Q: The target is a type II toxin-antitoxin system PemK/MazF family toxin from Caulobacteraceae: MTPARGEIWVVAEKGPYTNKPRPALLIQAEGLDDHASLQFCLITSDPEARQDVFFRLPVEPTEANGLEAASTIQIDKVVTIRRDRVQTRCGVLEETLLGEVNAALIAFQGLG

The starting nanobody, numbered sequentially along its chain, is: EVQLVESGGGLVQAGGSLRLSCVASGITSNLEFMAWYRQPPGNERDWVATIVIGYTLAADSVKGRFTVSRDNAKNTLYLQMNSLEPEDTATYYCWDRMRRIWGQGTLVTVSS

Modelled complex:
């Protein structure tokens, strides 16, 4: 199963933010299947990650997205994960919210 | 309490232009993450364009014809619509992502 942009996966990567497996939103462009790694925005259910800023996007759990609790997509926390450390697919982010993620990425990374 | 009020809708011939306004009342804070959506008669609400802090993104169907902009001093979001087509007929809504509120909508009718 090839990960696709907009999917939410459990990733197990040690990094500056956590050693625990956690959900992450795949933001890497389609058509890069030969590339050894994937880029994600981290997702957390930690209430302290909720801030009233454009780069912290609240998301509610749904059957489609597979999240277990009210969570935050952290546009400011992009991680690179080796393909062999991507574990289980949780679900797919709703199209409307993915559009909002795209707009936030453009703004946060100054692409425009 | 924040309220969004759209205006500027009306009847226009194909090829014409309209400028929609969305005024935020009840608060003077910035309109960091705003969008326009539209609902064609008998259809679901579709995304049109988004502005985040100063960066913009538009749906492919309106790219190059519609421009979203913002005037923070007037607490107003704008949608400049050029080269209008009958398919642009819809009720247009503004959306404040940070506060998760919708405006009441303004009807745009494009005649052949």
């Amino acid at each position: 199963m090839t990960p696709a942009r907009g999917e939410i996966w459990v990733v197990a990567e040690k990094g500056p933010y956590t050693n625990k497996p956690r959900p992450a939103l795949l933001i890497q462009a389609e058509g890069l299947d030969d590339h050894a790694s994937l880029q994600f925005c981290l997702i957390t259910s930690d209430p302290e990650a909720r801030q009233d800023v454009f780069f912290r996007l609240p998301v509610e759990p749904t059957e489609a997205n597979g999240l277990e609790a009210a969570s935050t997509i952290q546009i400011d926390k992009v991680v690179t994960i080796r393909r062999d450390r991507v574990q289980t697919r949780c679900g797919v982010l709703e199209e409307t919210l993915l559009g909002e993620v795209n707009a936030a990425l453009i703004a946060f990374q100054g692409l425009g | 309490e924040v309220q969004l009020v759209e205006s500027g809708g009306g009847l226009v011939q194909a090829g014409g232009s309209l400028r929609l306004s969305c005024v935020a009342s009840g608060i003077t804070s910035n309109l960091e993450f705003m969008a326009w959506y539209r609902q064609p008669p008998g259809n679901e609400r579709d995304w049109v364009a988004t502005i985040v802090i100063g960066y913009t993104l538009a749906a492919d169907s309106v790219k190059g014809r519609f421009t979203v902009s913002r005037d923070n001093a007037k607490n107003t979001l704008y949608l400049q619509m050029n080269s209008l087509e009958p398919e642009d007929t819809a009720t247009y809504y503004c959306w404040d992502r940070m506060r998760r509120i919708w405006g009441q909508g303004t009807l745009v009718t494009v005649s052949s």

A: Structures and outcomes here are all computed predictions, with nothing measured in a lab.

Q: With I53→L and M98→L, would the binder hold the target more firmly?

A: No, less firmly, the prediction says. In the parent, the starting design, CDR2's I53 packs against target F54 and A107, and CDR3's M98 against target D52, V53 and F54. Both swaps keep hydrophobic character but alter shape, and the mutant has no reliable placement.

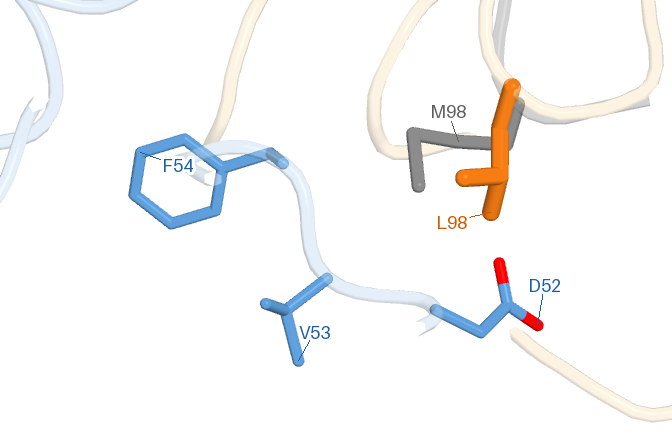
M98→L on the parent's pose near target D52, V53 and F54, with old side chains gray, new ones orange and target residues blue. In every panel, a dashed line is a polar contact in that particular model; only those that persist from model to model count as bonds in the text.

Q: How do Y55→H and M98→L affect the bound state?

A: It is predicted to be destabilised. CDR2's Y55 lies against target I106, A107 and G110 to G112. Histidine is a smaller, more polar ring, but with no trustworthy pose, neither swap can be singled out.

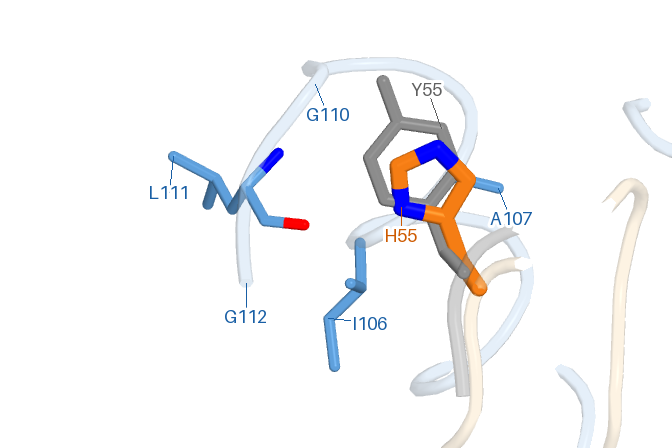
Y55→H near target I106, A107 and G112.

Q: Would F33→V with Y55→H make the binder better?

A: Probably not; it looks worse. CDR1's F33 touches target F54, L57 and E100. Shrinking two rings together may remove too much packing, though the mutant's position is uncertain.

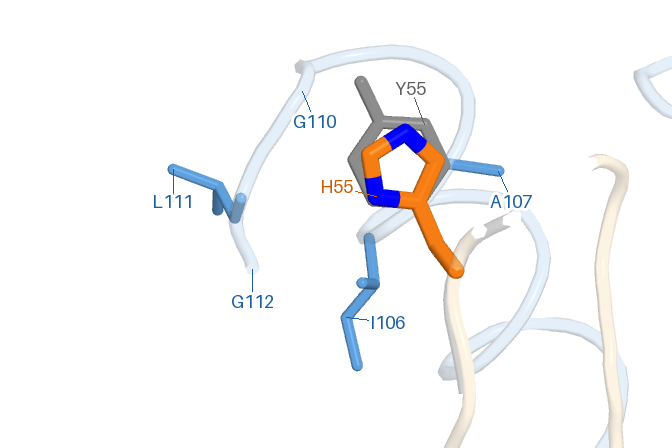
Y55→H on the parent's pose near target I106 and A107.

Q: Characterise the effect of I53→L and Y55→H.

A: Unfavourable: predicted binding suffers. Both parent residues touch target A107, so the swaps may disturb one shared patch. No dependable pose confirms this.

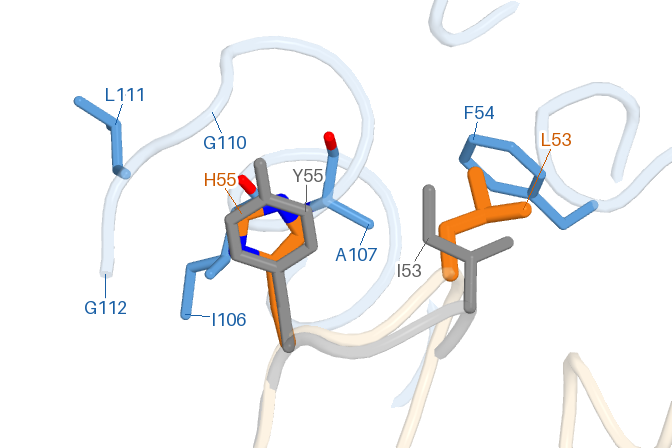
Y55→H and I53→L on the parent's pose near target F54 and A107.

Q: Explain what L57→W and R97→S do.

A: They impair modelled binding, leaving no convincing pose. CDR2's L57 rests on target I106, and tryptophan is much bulkier. CDR3's R97 forms a salt bridge with target E100 and a hydrogen bond to the backbone of target P58; serine is uncharged and probably too short for either.

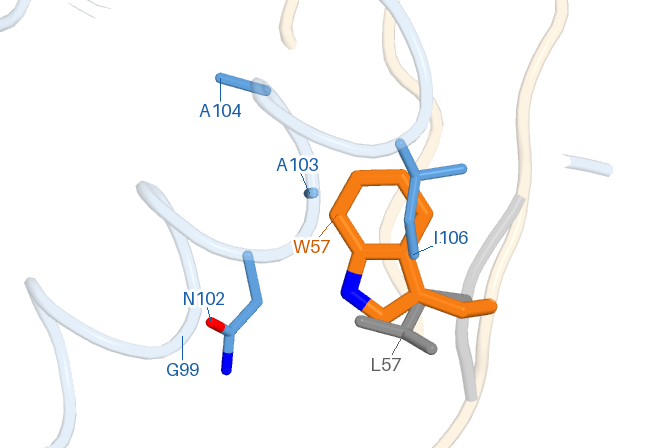
L57→W on the parent's pose near target A103 and I106.

Q: Assume V52→I and L57→I are introduced. Is binding predicted to drop?

A: Yes. CDR2's V52 sits against target F54, A103 and A107, where an extra carbon might crowd it, while isoleucine at 57 branches nearer the backbone. The mutant cannot be placed reliably, so the starting design remains the parent.

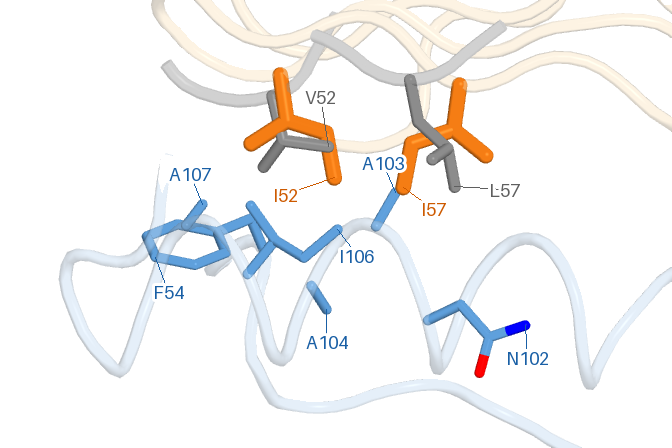
V52→I and L57→I near target F54, A103 and I106.

Q: Would F33→V and R100→D give a firmer hold?

A: Yes, a firmer one is predicted. V33 keeps only target F54, and CDR3's D100 loses arginine's contact with target P58. Binder E32 now packs on target F54 and hydrogen-bonds to its backbone, and framework W47 meets target T96. Binder T50, V52 and Y55 each lose a contact. The binder seems to resettle, though neither swap can take sole credit. This mutant becomes the parent.

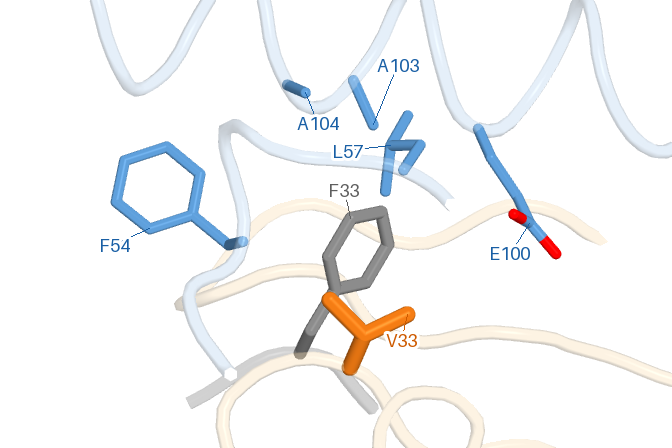
F33→V near target F54, L57 and E100.

Q: What is the impact of I53→L and L57→Q on the bound state?

A: It is greatly destabilised in the prediction, with no clear pose. Binder L57 now lies on G99 and A103 of a target helix, a nonpolar surface that may suit glutamine poorly. Reshaping I53 against target F54 could also contribute.

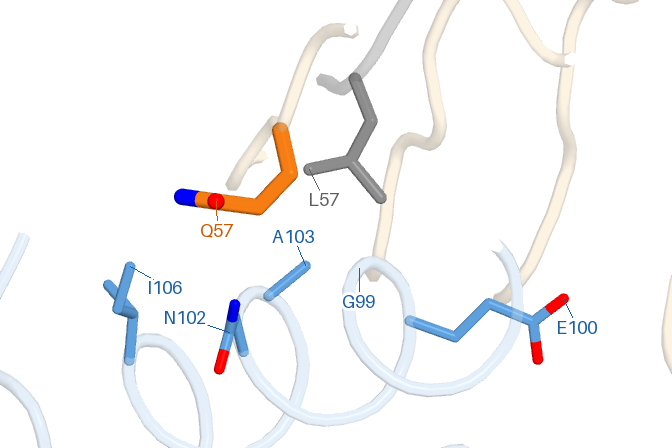
L57→Q near target G99 and A103.

Q: Would R97→H and R99→I improve the binder?

A: Probably not; it looks far worse and finds no settled position. CDR3's R99 only grazes target D52, so the likelier cost is at 97, where short, mostly neutral histidine would struggle to keep the salt bridge to target E100.

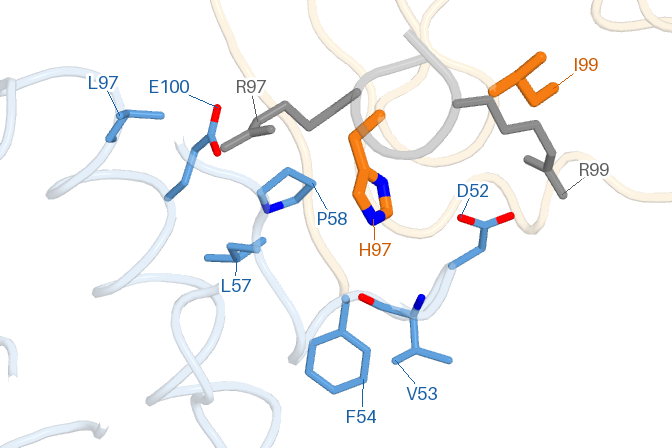
R97→H and R99→I on the parent's pose near target D52, P58 and E100.

Q: How would you characterise I53→L with R97→L?

A: Strongly unfavourable for predicted binding. Leucine at 97 can offer neither a charge to target E100 nor a side-chain hydrogen bond to target P58. There is no reliable pose, and I53→L clouds the attribution.

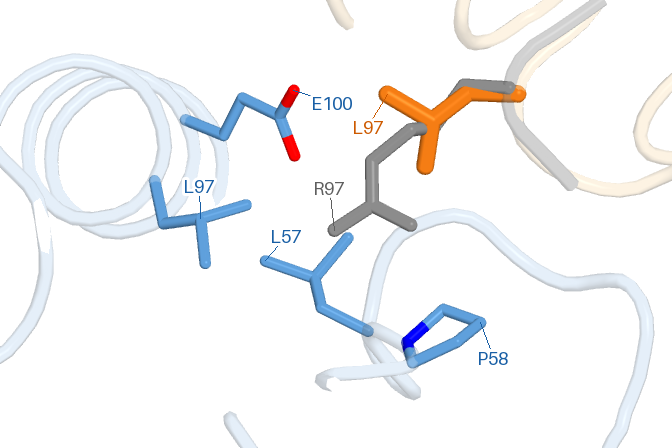
R97→L on the parent's pose near target P58 and E100.

Q: What do Y55→D and R97→N do to binding?

A: They severely impair it in the prediction, and the placement is uncertain. Aspartate replaces a ring lying on target I106, A107 and G112 with a charge that is costly to bury. Asparagine lacks arginine's reach and charge.

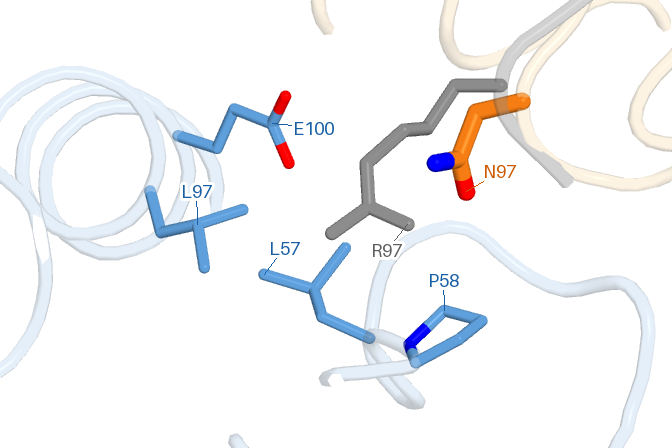
R97→N on the parent's pose near target P58 and E100.

Q: Suppose N30→Y and V52→W go in. Is binding predicted to drop?

A: Yes, sharply. CDR1's N30 has no lasting target contact, while V52 now nestles among target F54, A103 and A104. Tryptophan may be too large there, though no credible pose shows it.

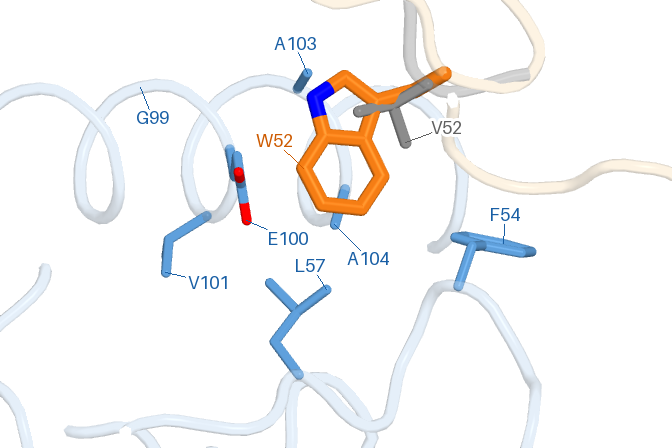
V52→W on the parent's pose near target F54, A103 and A104.

Q: On the current parent, would Y55→H and M98→L tighten the hold?

A: Yes, the predicted hold is far firmer. H55 keeps target I106, A107 and G112 and adds A103. L98 keeps target D52 and trades P58 for V53. This pair fared worse on the starting design, so its value appears to depend on the earlier swaps at 33 and 100. Both are carried into the new parent.

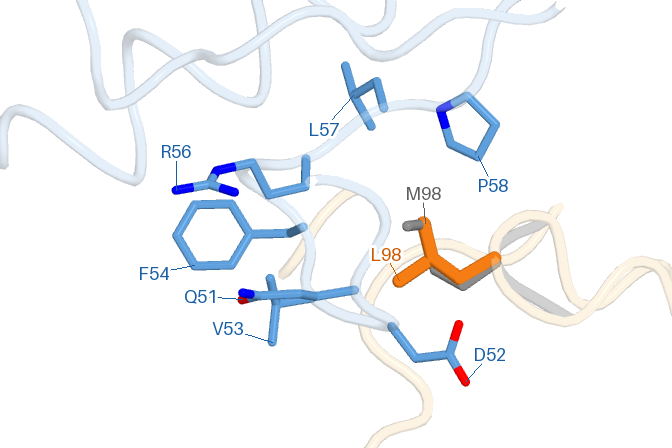
M98→L near target D52, V53 and P58.

Q: How does the bound state respond to I53→T and L57→V?

A: It is predicted to be destabilised. T53 keeps target F54 but loses A107, and V57 touches target G99 just as leucine does. Binder L98 gains a backbone hydrogen bond to target R50, but the smaller, more polar threonine may cost more in packing.

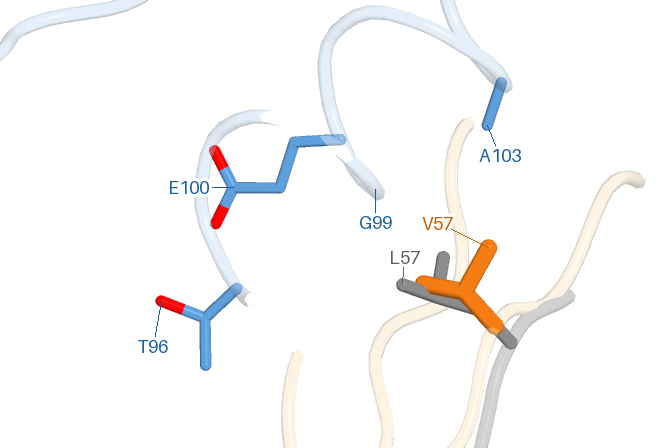
L57→V near target G99 and A103.

Q: Would N30→S and H55→Y make the binder better?

A: Probably not; it looks about the same, and the parent stays. Neither residue at 30 steadily touches the target, and tyrosine covers the same target residues as histidine. Either ring seems acceptable, which hints that M98→L mattered more in the earlier gain.

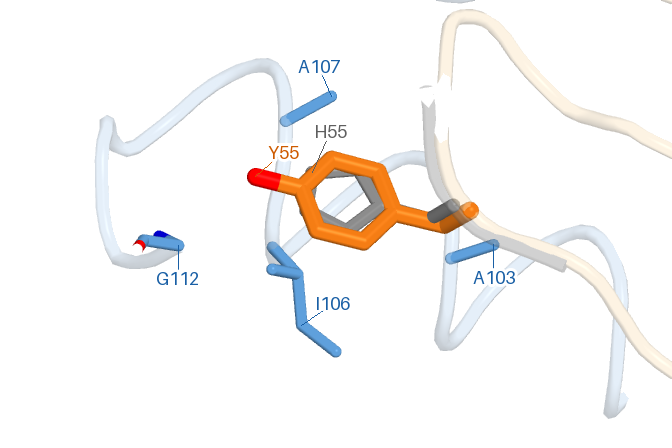
H55→Y near target A103, I106, A107 and G112.

Q: Characterise the effect of L57→F and A58→S.

A: Favourable: predicted binding improves. Binder L57 touches only target G99, whereas F57 spans G99, E100 and A103. A flat ring plausibly suits helix surface left open by glycine and alanine. CDR2's position 58 has no stable contact either way, though an indirect role is possible. Both swaps join the parent.

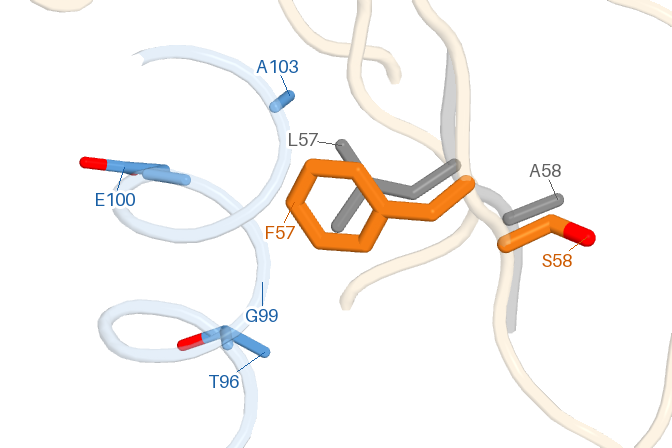
L57→F and A58→S near target G99, E100 and A103.

Q: Explain what H55→R and F57→N do.

A: They badly impair modelled binding, and no reliable pose remains. Two rings lying along the target helix give way to a charged chain and a small amide, which probably cover that largely nonpolar surface poorly.

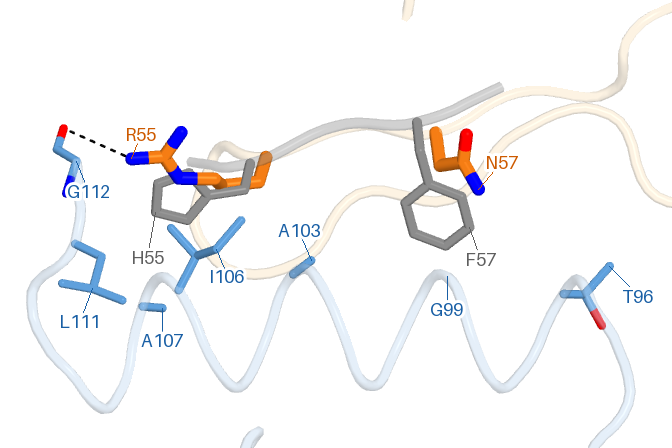
H55→R and F57→N near target G99, A103 and I106.

Q: Assume R97→K and R99→N. Is binding predicted to drop?

A: Yes, steeply, with no dependable placement. Lysine keeps the charge, but arginine's forked tip may be needed to engage target E100 and the P58 backbone together. Losing binder R99, beside target D52, could also matter.

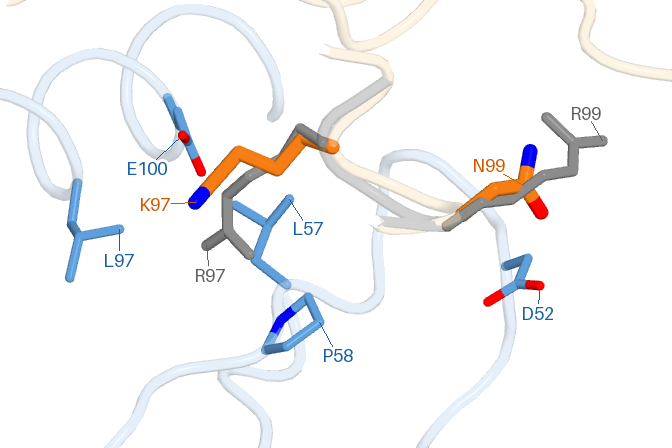
R97→K and R99→N on the parent's pose near target D52, P58 and E100.

Q: With R97→N and R99→L, would the binder hold on more firmly?

A: No, far less firmly, by prediction. Two positive charges vanish near target E100 and D52, and the mutant has no convincing pose in which to separate their effects.

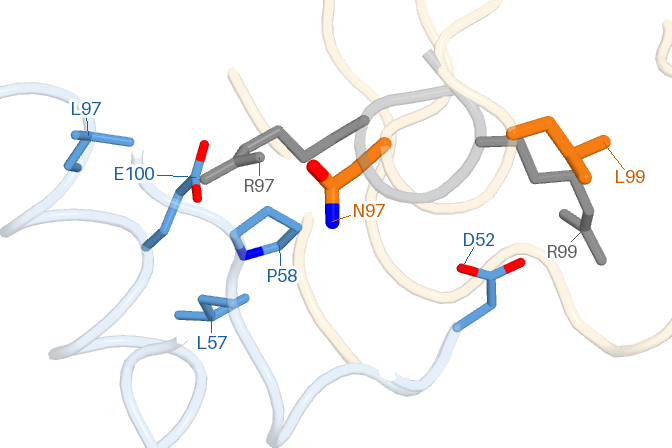
R97→N and R99→L on the parent's pose near target D52, P58 and E100.

Q: Which design comes out best?

A: The one carrying F33→V, Y55→H, L57→F, A58→S, M98→L and R100→D. Its predicted binding is far better than the start's, though confidence in the interface is only moderate.

Its sequence is: EVQLVESGGGLVQAGGSLRLSCVASGITSNLEVMAWYRQPPGNERDWVATIVIGHTFSADSVKGRFTVSRDNAKNTLYLQMNSLEPEDTATYYCWDRLRDIWGQGTLVTVSS

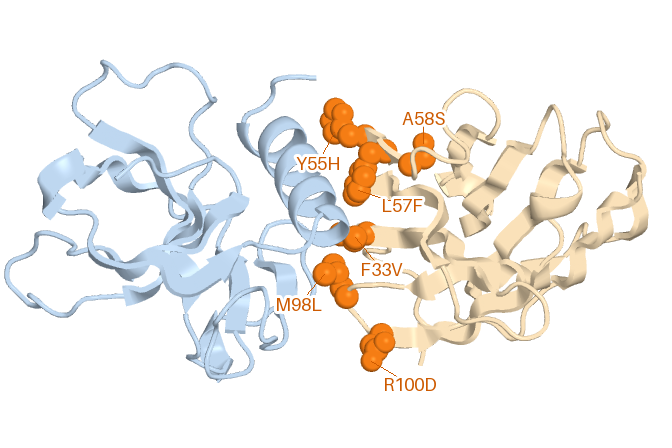
The final complex, with the target pale blue, the binder pale orange and changed side chains as orange spheres.

Q: What does this target want from a binder?

A: The predictions favour nonpolar packing around target F54 and along the helix from G99 to A107. On the binder, that means compact V33, V52 and I53 around the target's phenylalanine, histidine or tyrosine at 55, and phenylalanine at 57, with W47 against target T96. L98 covers target D52 and V53, and its backbone hydrogen-bonds to target R50. The other polar anchors are binder E32, bonded to the target F54 backbone, and binder R97, which links target E100 and P58.

They disfavour replacing R97, even with lysine, enlarging V52, altering I53, or putting charged or small polar side chains at 55 and 57. Every swap comes paired, so these attributions are inferences, and a pair that loses on one parent can win on another.